# Mutating a minibinder against a SnoaL-like domain-containing protein

The target was a SnoaL-like domain-containing protein from Pseudonocardiaceae.

Target sequence: MQTTVHRLYAALAAGDVPAAAAVLRPDAVLHVPGTHPLAGEHAGIPAILEFLSATRARSDAGERIDVLDVLDGRDHVAVYCRVRAERGPATLDNPTVHLLRLEDDRVAEIWFHNREQAPVDAFWSGR

Starting binder: SILAFRLYIHELTLEITAKEIKDAKSDKKRKKDEKMYEYWFKNYKKVLKKYEAWLARGGRGPDSD

A model of the two together, with the target as the first chain:
């Protein structure tokens, strides 16, 4: 398992903002698919941290990520996971792959590849 | 306030970029990281100016763009 990837997901699970920032390239980019308000490109550590803050603001307790498998490649790591969140009776249970590109032992790019995009769009649009 | 949060995360970004410059293993990498530091420092100054203006208003009014 890549030490950098383990550090990222441990930091996310702990809500440890400095630790999460420390595993990112300062010019890292997060690509969030969909049509919901949080979708799009989040470029740089500040934008990525604001994305994380926004998920906490739009849900009861932010996102919980259950890592199911980590698949190492040459320059990429595929993280197969299940992302859960709640907002009152509304729930998200999203099987997804986070594709991470690493550069100099830091995360340089992240793409979310969701199994089903429509439920993700519905949840973050905040009905 | 959201401006205080934005200052904090920009300070983290500058600290991390400074560490990348210090740890750079080649002149090419170091020059890339120095340009990145200049970019984030410019953004930090923009947020700081907004924060100082917000404080000058007694912490009143919009604290975001």
């Amino acid at each position: 398992m890549q030490t950098t990837v383990h550090r990222l997901y441990a930091a996310l699970a702990a809500g440890d903002v400095p630790a999460a920032a420390a595993v990112l390239r300062p010019d890292a980019v997060l690509h969030v698919p969909g049509t919901h308000p949080l979708a799009g490109e989040h470029a740089g550590i500040p934008a990525i941290l604001e994305f994380l803050s926004a998920t906490r603001a739009r849900s009861d307790a932010g996102e919980r990520i259950d890592v199911l498998d980590v698949l190492d490649g040459r320059d990429h790591v595929a993280v197969y996971c299940r992302v859960r969140a709640e907002r009152g009776p509304a729930t998200l249970d999203n099987p997804t792959v986070h594709l991470l590109r690493l550069e100099d032992d830091r995360v340089a790019e992240i793409w979310f590849h969701n199994r089903e995009q429509a439920p993700v769009d519905a949840f973050w649009s905040g009905r | 306030s959201i401006l205080a949060f934005r200052l904090y995360i920009h300070e983290l970004t500058l600290e991390i970029t400074a560490k990348e410059i210090k740890d750079a293993k080649s002149d090419k990498k170091r020059k890339k990281d120095e340009k990145m530091y200049e970019y984030w420092f410019k953004n930090y100054k923009k947020v700081l100016k907004k924060y100082e203006a917000w404080l000058a208003r007694g912490g009143r009014g919009p604290d975001s763009d």

Nothing here was measured: the structures and outcomes were all computed predictions.

1. The first mutant was p.Phe5Tyr + p.Asp33Tyr. In the binder's first helix, Phe5 had rested against target Glu50 and Ser53, while Asp33 in the second had formed a salt bridge with target Arg25. The pair greatly strengthened predicted binding and became the running best. Tyr5 kept only Ser53, and Tyr33 hydrogen-bonded to target Arg25 and Asp104. Binder Glu20 lost its bridge to Arg25, but binder Lys29 no longer crowded that like charge. Linking two target loops through Tyr33 may have helped, though neither mutation was tested alone.

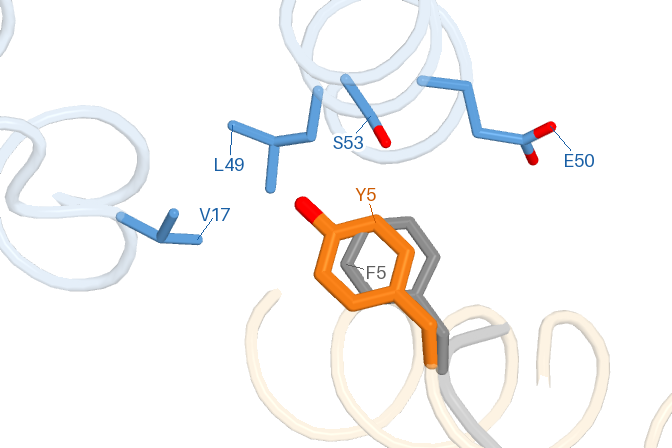
Binder p.Phe5Tyr near target Val17, Leu49, Glu50 and Ser53, with the old side chain gray, the new one orange and target residues blue. Dashes in these pictures mark polar contacts in a single prediction; some don't hold up in repeat predictions, and the text doesn't count them.

2. Next came p.Glu20Leu + p.Met36Gln. Binder Glu20 had paired with target Arg106, and Met36 had touched target Pro26 and Asp27. The complex was predicted to bind more tightly than the running best, and both mutations were kept. Leu20 lay against Pro26 and Arg106, and Gln36 hydrogen-bonded to Asp27, although binder Tyr33 lost its bond to target Asp104. Leucine plausibly suited the nonpolar proline ring, and the amide the neighbouring carboxylate.

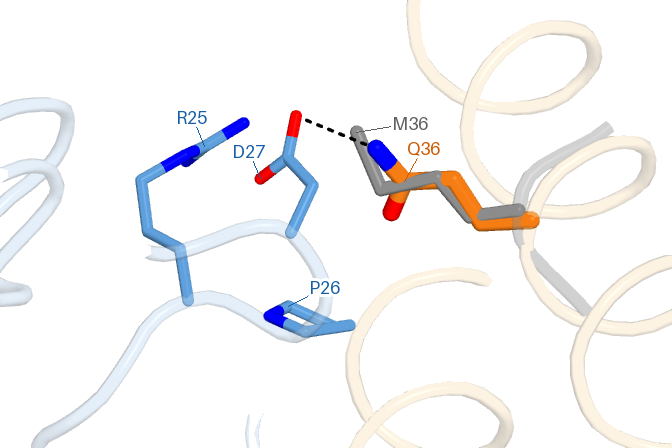
Binder p.Met36Gln beside target Arg25, Pro26 and Asp27.

3. In p.Arg6Lys + p.Gln36Met, the outgoing arginine had bridged to target Glu50 and the glutamine had bonded to target Asp27. Modelling placed the mutant far below the running best. The binder sat elsewhere, with Lys6 pairing with target Asp69 and Met36 against target His76. Losing the Asp27 bond may have contributed, although the starting design had occupied the original site with methionine.

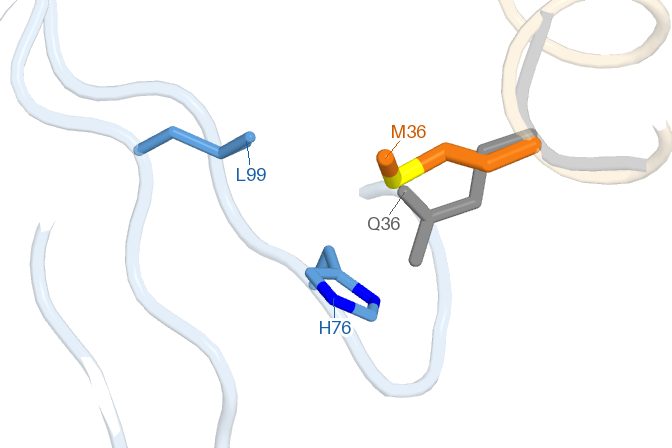
Binder p.Gln36Met, with the two binders overlaid, near target His76 and Leu99.

4. The pair p.Tyr5Asp + p.Lys32Asp replaced a ring touching target Ser53 and a lysine that had bridged to target Glu103 near the like charge of Arg25. In the prediction, it badly underperformed the running best. No reliable binding arrangement emerged. The new carboxylates may have been repelled by target Glu50 and Glu103.

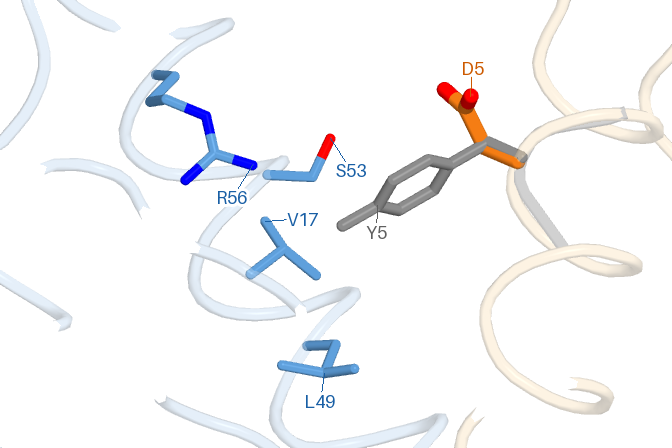
Binder p.Tyr5Asp, overlaid on the earlier pose, near target Val17, Leu49, Ser53 and Arg56.

5. With p.Leu20Gln + p.Lys32Gly, the contacts at stake were Leu20's with target Pro26 and Arg106 and Lys32's bridge to target Glu103. The computed verdict: a much worse binder. It could not be placed with confidence. Glutamine probably offered poorer nonpolar packing, while glycine removed a charge and may have loosened the second helix.

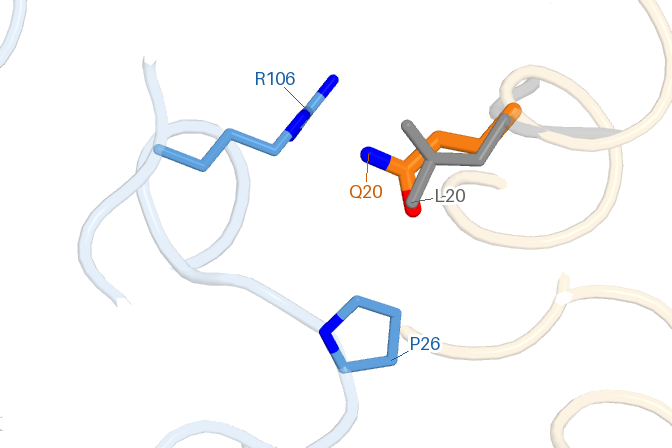
Binder p.Leu20Gln, overlaid on the earlier pose, beside target Pro26 and Arg106.

6. Before p.Arg6Lys + p.Ile16Val, binder Arg6 had paired with target Glu50, and Ile16 had touched target Ala21, Ala22 and Ile45. The mutations strengthened predicted binding and were carried forward. Lys6 kept the bridge, Val16 met target Ala21, Pro26 and Ile45, and binder Leu12 gained target Val17 and Ala21. The smaller valine may have let the helix settle closer. Lys6 was evidently tolerable here, so it was unlikely to explain mutant 3 by itself.

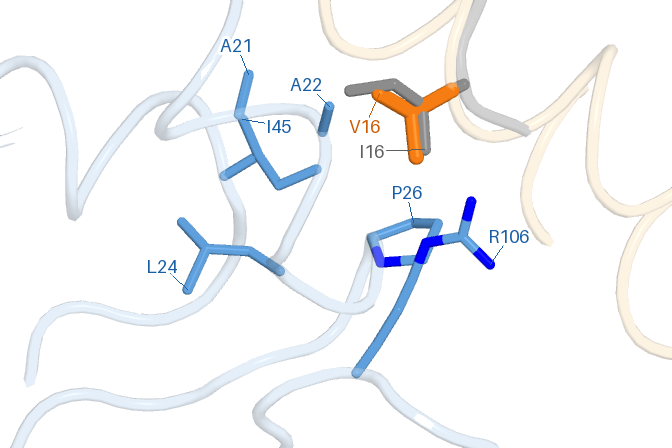
Binder p.Ile16Val among target Ala21, Ala22, Pro26 and Ile45.

7. Mutant p.Ile9His + p.Leu12Val altered the first helix, where Ile9 had touched target Pro46, Leu49 and Glu50, and Leu12 had covered target Val17, Pro18 and Ala21. The complex was predicted to bind less tightly than the running best. His9 kept the same partners, but Val12 only grazed the target. Binder Tyr8 gained target Val17, while Tyr5 lost target Ser53. Valine was perhaps too short, though histidine's polarity could also have cost something.

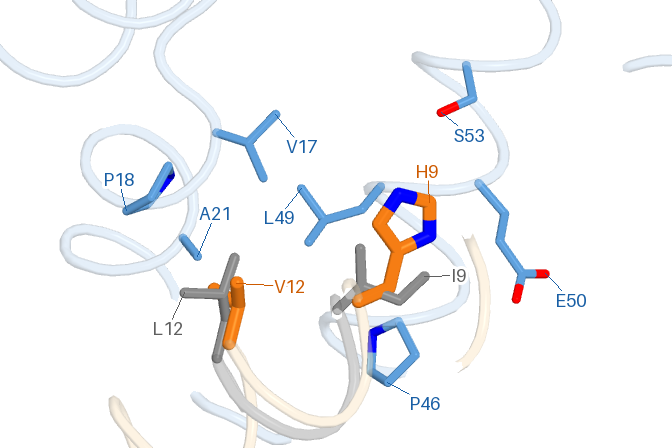
Binder p.Ile9His + p.Leu12Val near target Val17, Pro18, Ala21, Pro46, Leu49 and Glu50.

8. In p.His10Leu + p.Leu12Tyr, the old histidine had leaned on target Pro46, and the old leucine on target Val17, Pro18 and Ala21. The calculation put this mutant far below the running best. Leu10 still met Pro46, but Tyr12 retained only Pro18. The bulky ring may have fitted this nonpolar patch poorly, although its effect could not be separated from Leu10's.

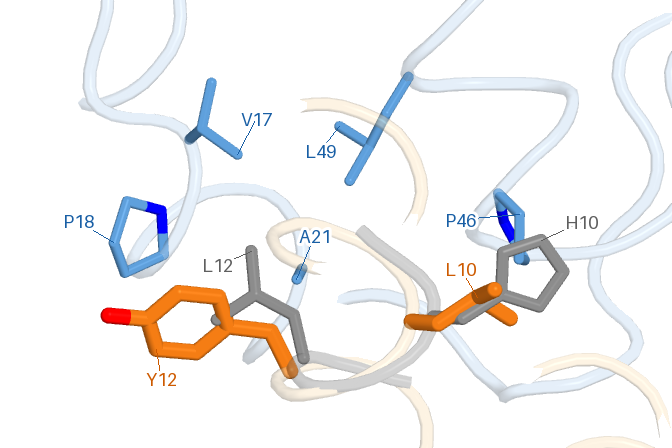
Binder p.His10Leu + p.Leu12Tyr near target Val17, Pro18, Ala21 and Pro46.

9. The mutations p.Leu12Gly + p.Leu20Gly removed one leucine from target Val17, Pro18 and Ala21 and another from target Pro26 and Arg106. As modelled, the pair fell far short of the running best. There was no dependable placement, probably because the glycines both stripped away packing surface and destabilized the first helix.

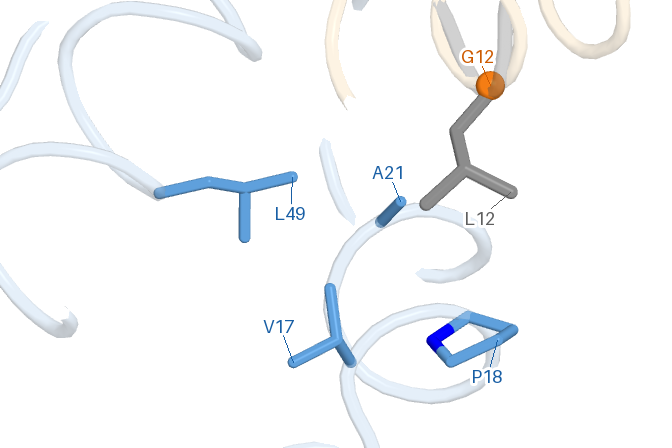
Binder p.Leu12Gly, overlaid on the earlier pose, near target Val17, Pro18, Ala21 and Leu49.

10. Then came p.Tyr5Phe + p.Ile9Ala, where Tyr5 had touched target Ser53 and Ile9 had met target Pro46, Leu49 and Glu50. The prediction: essentially no change in binding, so the running best stayed. Ala9 kept Pro46 and Leu49, Phe5 spread across Leu49, Glu50 and Ser53, and binder Trp40 gained target Pro26. The broader aromatic contacts may have offset the smaller side chain.

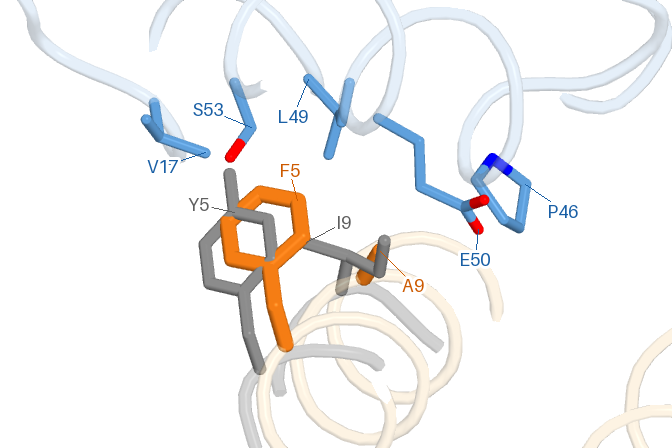
Binder p.Tyr5Phe + p.Ile9Ala near target Pro46, Leu49, Glu50 and Ser53.

11. In p.Tyr8Gly + p.Val16Lys, the tyrosine had only brushed target Val17 and Pro18, whereas the valine had nestled among target Ala21, Pro26 and Ile45. The pair sharply weakened predicted binding. The binder's position became uncertain. A long, charged lysine probably suited that nonpolar site badly, and glycine may have softened the helix.

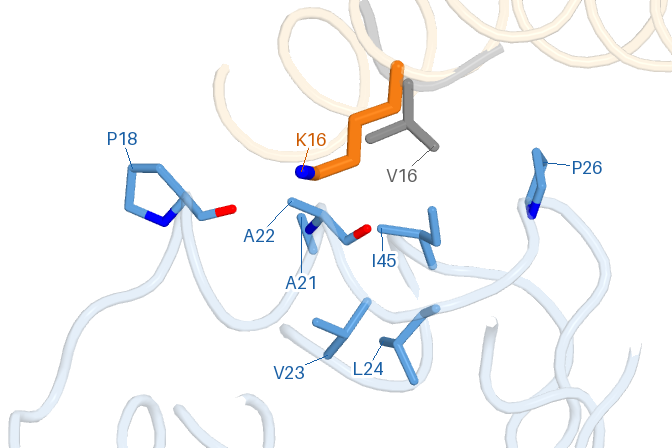
Binder p.Val16Lys, overlaid on the earlier pose, near target Ala21, Ala22, Pro26 and Ile45.

12. Mutant p.Lys6Met + p.Tyr8Met replaced the lysine bridging to target Glu50 and the tyrosine skimming target Val17 and Pro18. The complex was expected to bind far less tightly than the running best. The binder shifted: Met6 grazed target Ala22, Met8 found no consistent partner, and Val16 lost target Ala21. The salt bridge may have been helping to hold the helix in register.

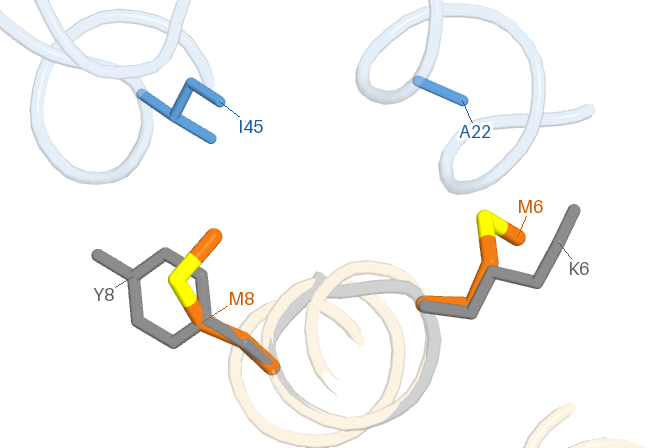
Binder p.Lys6Met + p.Tyr8Met, with the two binders overlaid, near target Ala22 and Ile45.

13. Before p.His10Ile + p.Gln36Trp, His10 had touched target Pro46 and Gln36 had hydrogen-bonded to target Asp27. Modelling ranked the mutant far beneath the running best. It gave no trustworthy arrangement to inspect. Tryptophan may have been too large to take over the amide's role, but Ile10 could have shared the blame.

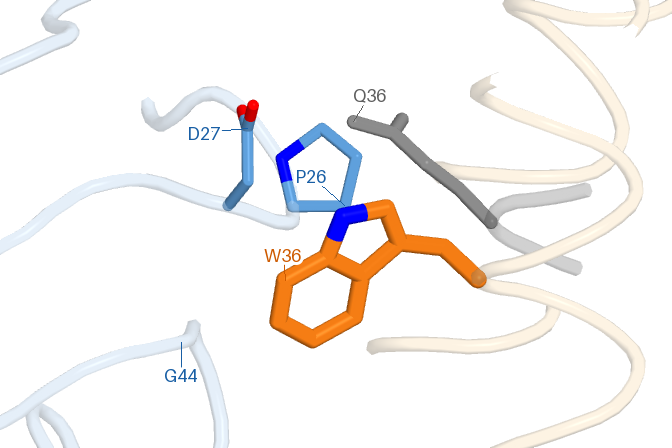
Binder p.Gln36Trp near target Pro26, Asp27 and Gly44.

14. The pair p.Tyr5Leu + p.Leu12Val shrank the ring on target Ser53 and the leucine on target Val17, Pro18 and Ala21. It was predicted to underperform the running best by a wide margin. The binder docked differently, with Leu5 on target Tyr80 and Val12 on target Val97 and His113. As in mutant 7, valine may have covered the original patch too thinly.

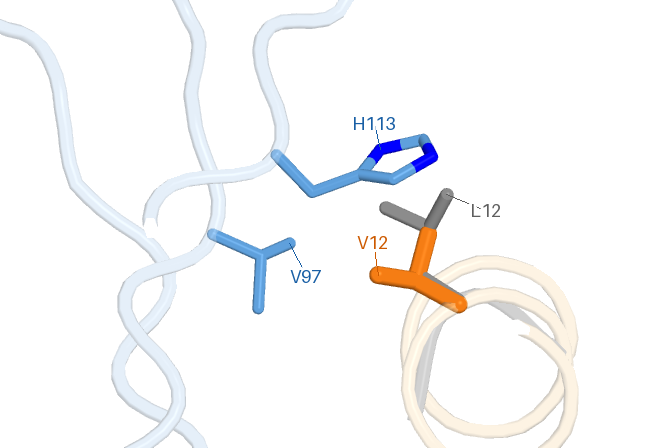
Binder p.Leu12Val, with the two binders overlaid, near target Val97 and His113.

15. In p.Leu12Ile + p.Trp40Ser, the same leucine changed along with the second helix's tryptophan, which had lain over target Gly44 and Pro46. The computed result: a far worse binder. No convincing complex appeared. Serine presumably could not replace the broad indole surface, and isoleucine's branching may have added to the loss.

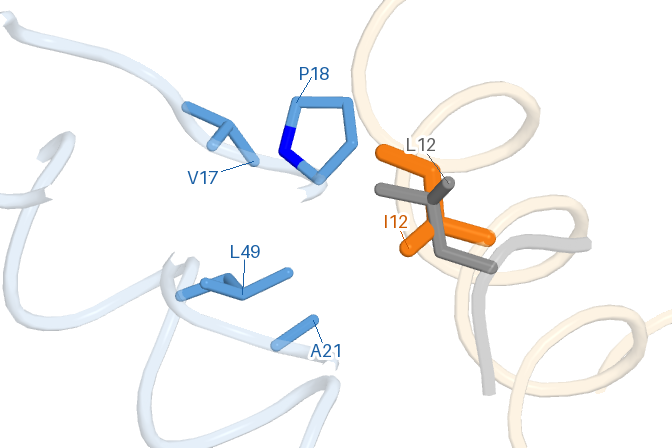
Binder p.Leu12Ile near target Val17, Pro18, Ala21 and Leu49.

16. Mutant p.Leu12Ile + p.Thr17Leu again changed the leucine on target Val17, Pro18 and Ala21, now with binder Thr17, which had touched target Pro26. The mutations greatly weakened predicted binding. The placement was again unreliable. Isoleucine, shared with the previous mutant, branches nearer the backbone and may have fitted poorly, but Leu17 could also have crowded Pro26.

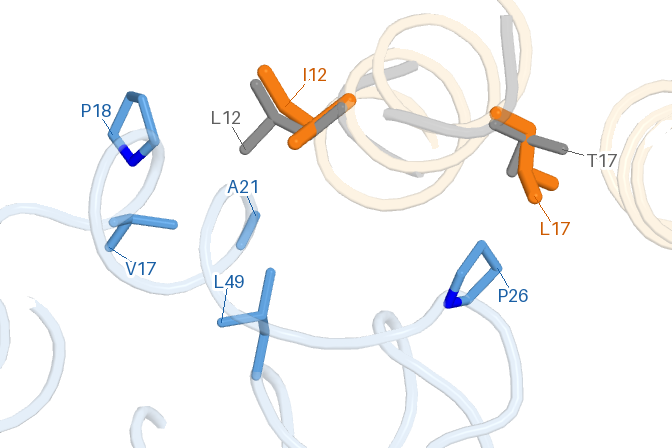
Binder p.Leu12Ile + p.Thr17Leu, overlaid on the earlier pose, near target Val17, Pro18, Ala21 and Pro26.

17. With p.Lys6Leu + p.Leu20Ile, the outgoing lysine had bridged to target Glu50 and the leucine had met target Pro26 and Arg106. The modelled complex bound less tightly than the running best. Leu6 touched Glu50 without a charge to offer, and Ile20 kept both partners. Binder Tyr33 and Gln36 gained packing along target Arg25 to Asp27, but binder Lys32 lost its bridge to target Glu103. The lost charge pairs probably outweighed the added packing.

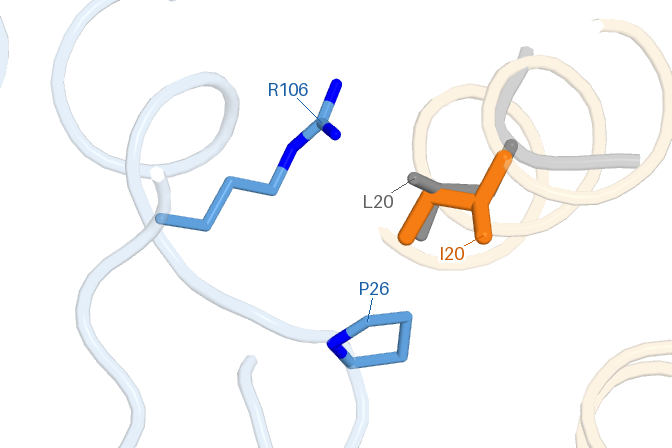
Binder p.Leu20Ile beside target Pro26 and Arg106.

The best design overall was mutant 6, carrying p.Phe5Tyr + p.Arg6Lys + p.Ile16Val + p.Glu20Leu + p.Asp33Tyr + p.Met36Gln. It was predicted to bind far better than the start, with a confidently modelled interface.

Final binder: SILAYKLYIHELTLEVTAKLIKDAKSDKKRKKYEKQYEYWFKNYKKVLKKYEAWLARGGRGPDSD

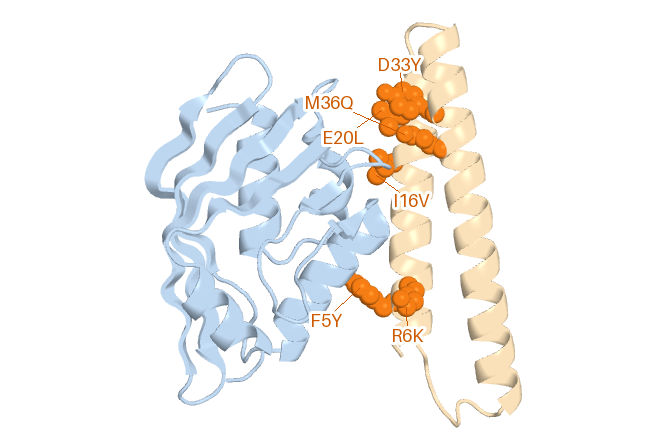
The whole final complex, with the target pale blue, the binder pale orange and side chains that differ from the start as orange spheres.

The predictions favored a mostly nonpolar face on the binder's first helix: Leu12 on target Val17, Pro18 and Ala21, a compact Val16 among target Ala21, Pro26 and Ile45, and Leu20 on target Pro26 and Arg106. Binder Ile9, His10, Thr13 and the second helix's Trp40 surrounded target Pro46, with alanine tolerated at position 9 alongside Phe5. Around this core, they favored an aromatic residue at binder position 5 and polar partners for the target's charges: Lys6 for target Glu50, Lys29 for Asp104, Lys32 for Glu103, Tyr33 for Arg25 and Asp104, and Gln36 for Asp27.

They disfavored mutants that put glycine in the binder's helices, acids at positions 5 and 32, lysine at 16 or an uncharged residue at 6, as well as every mutant that replaced Leu12. Because the mutations came in pairs, each of these single-position preferences remained an inference.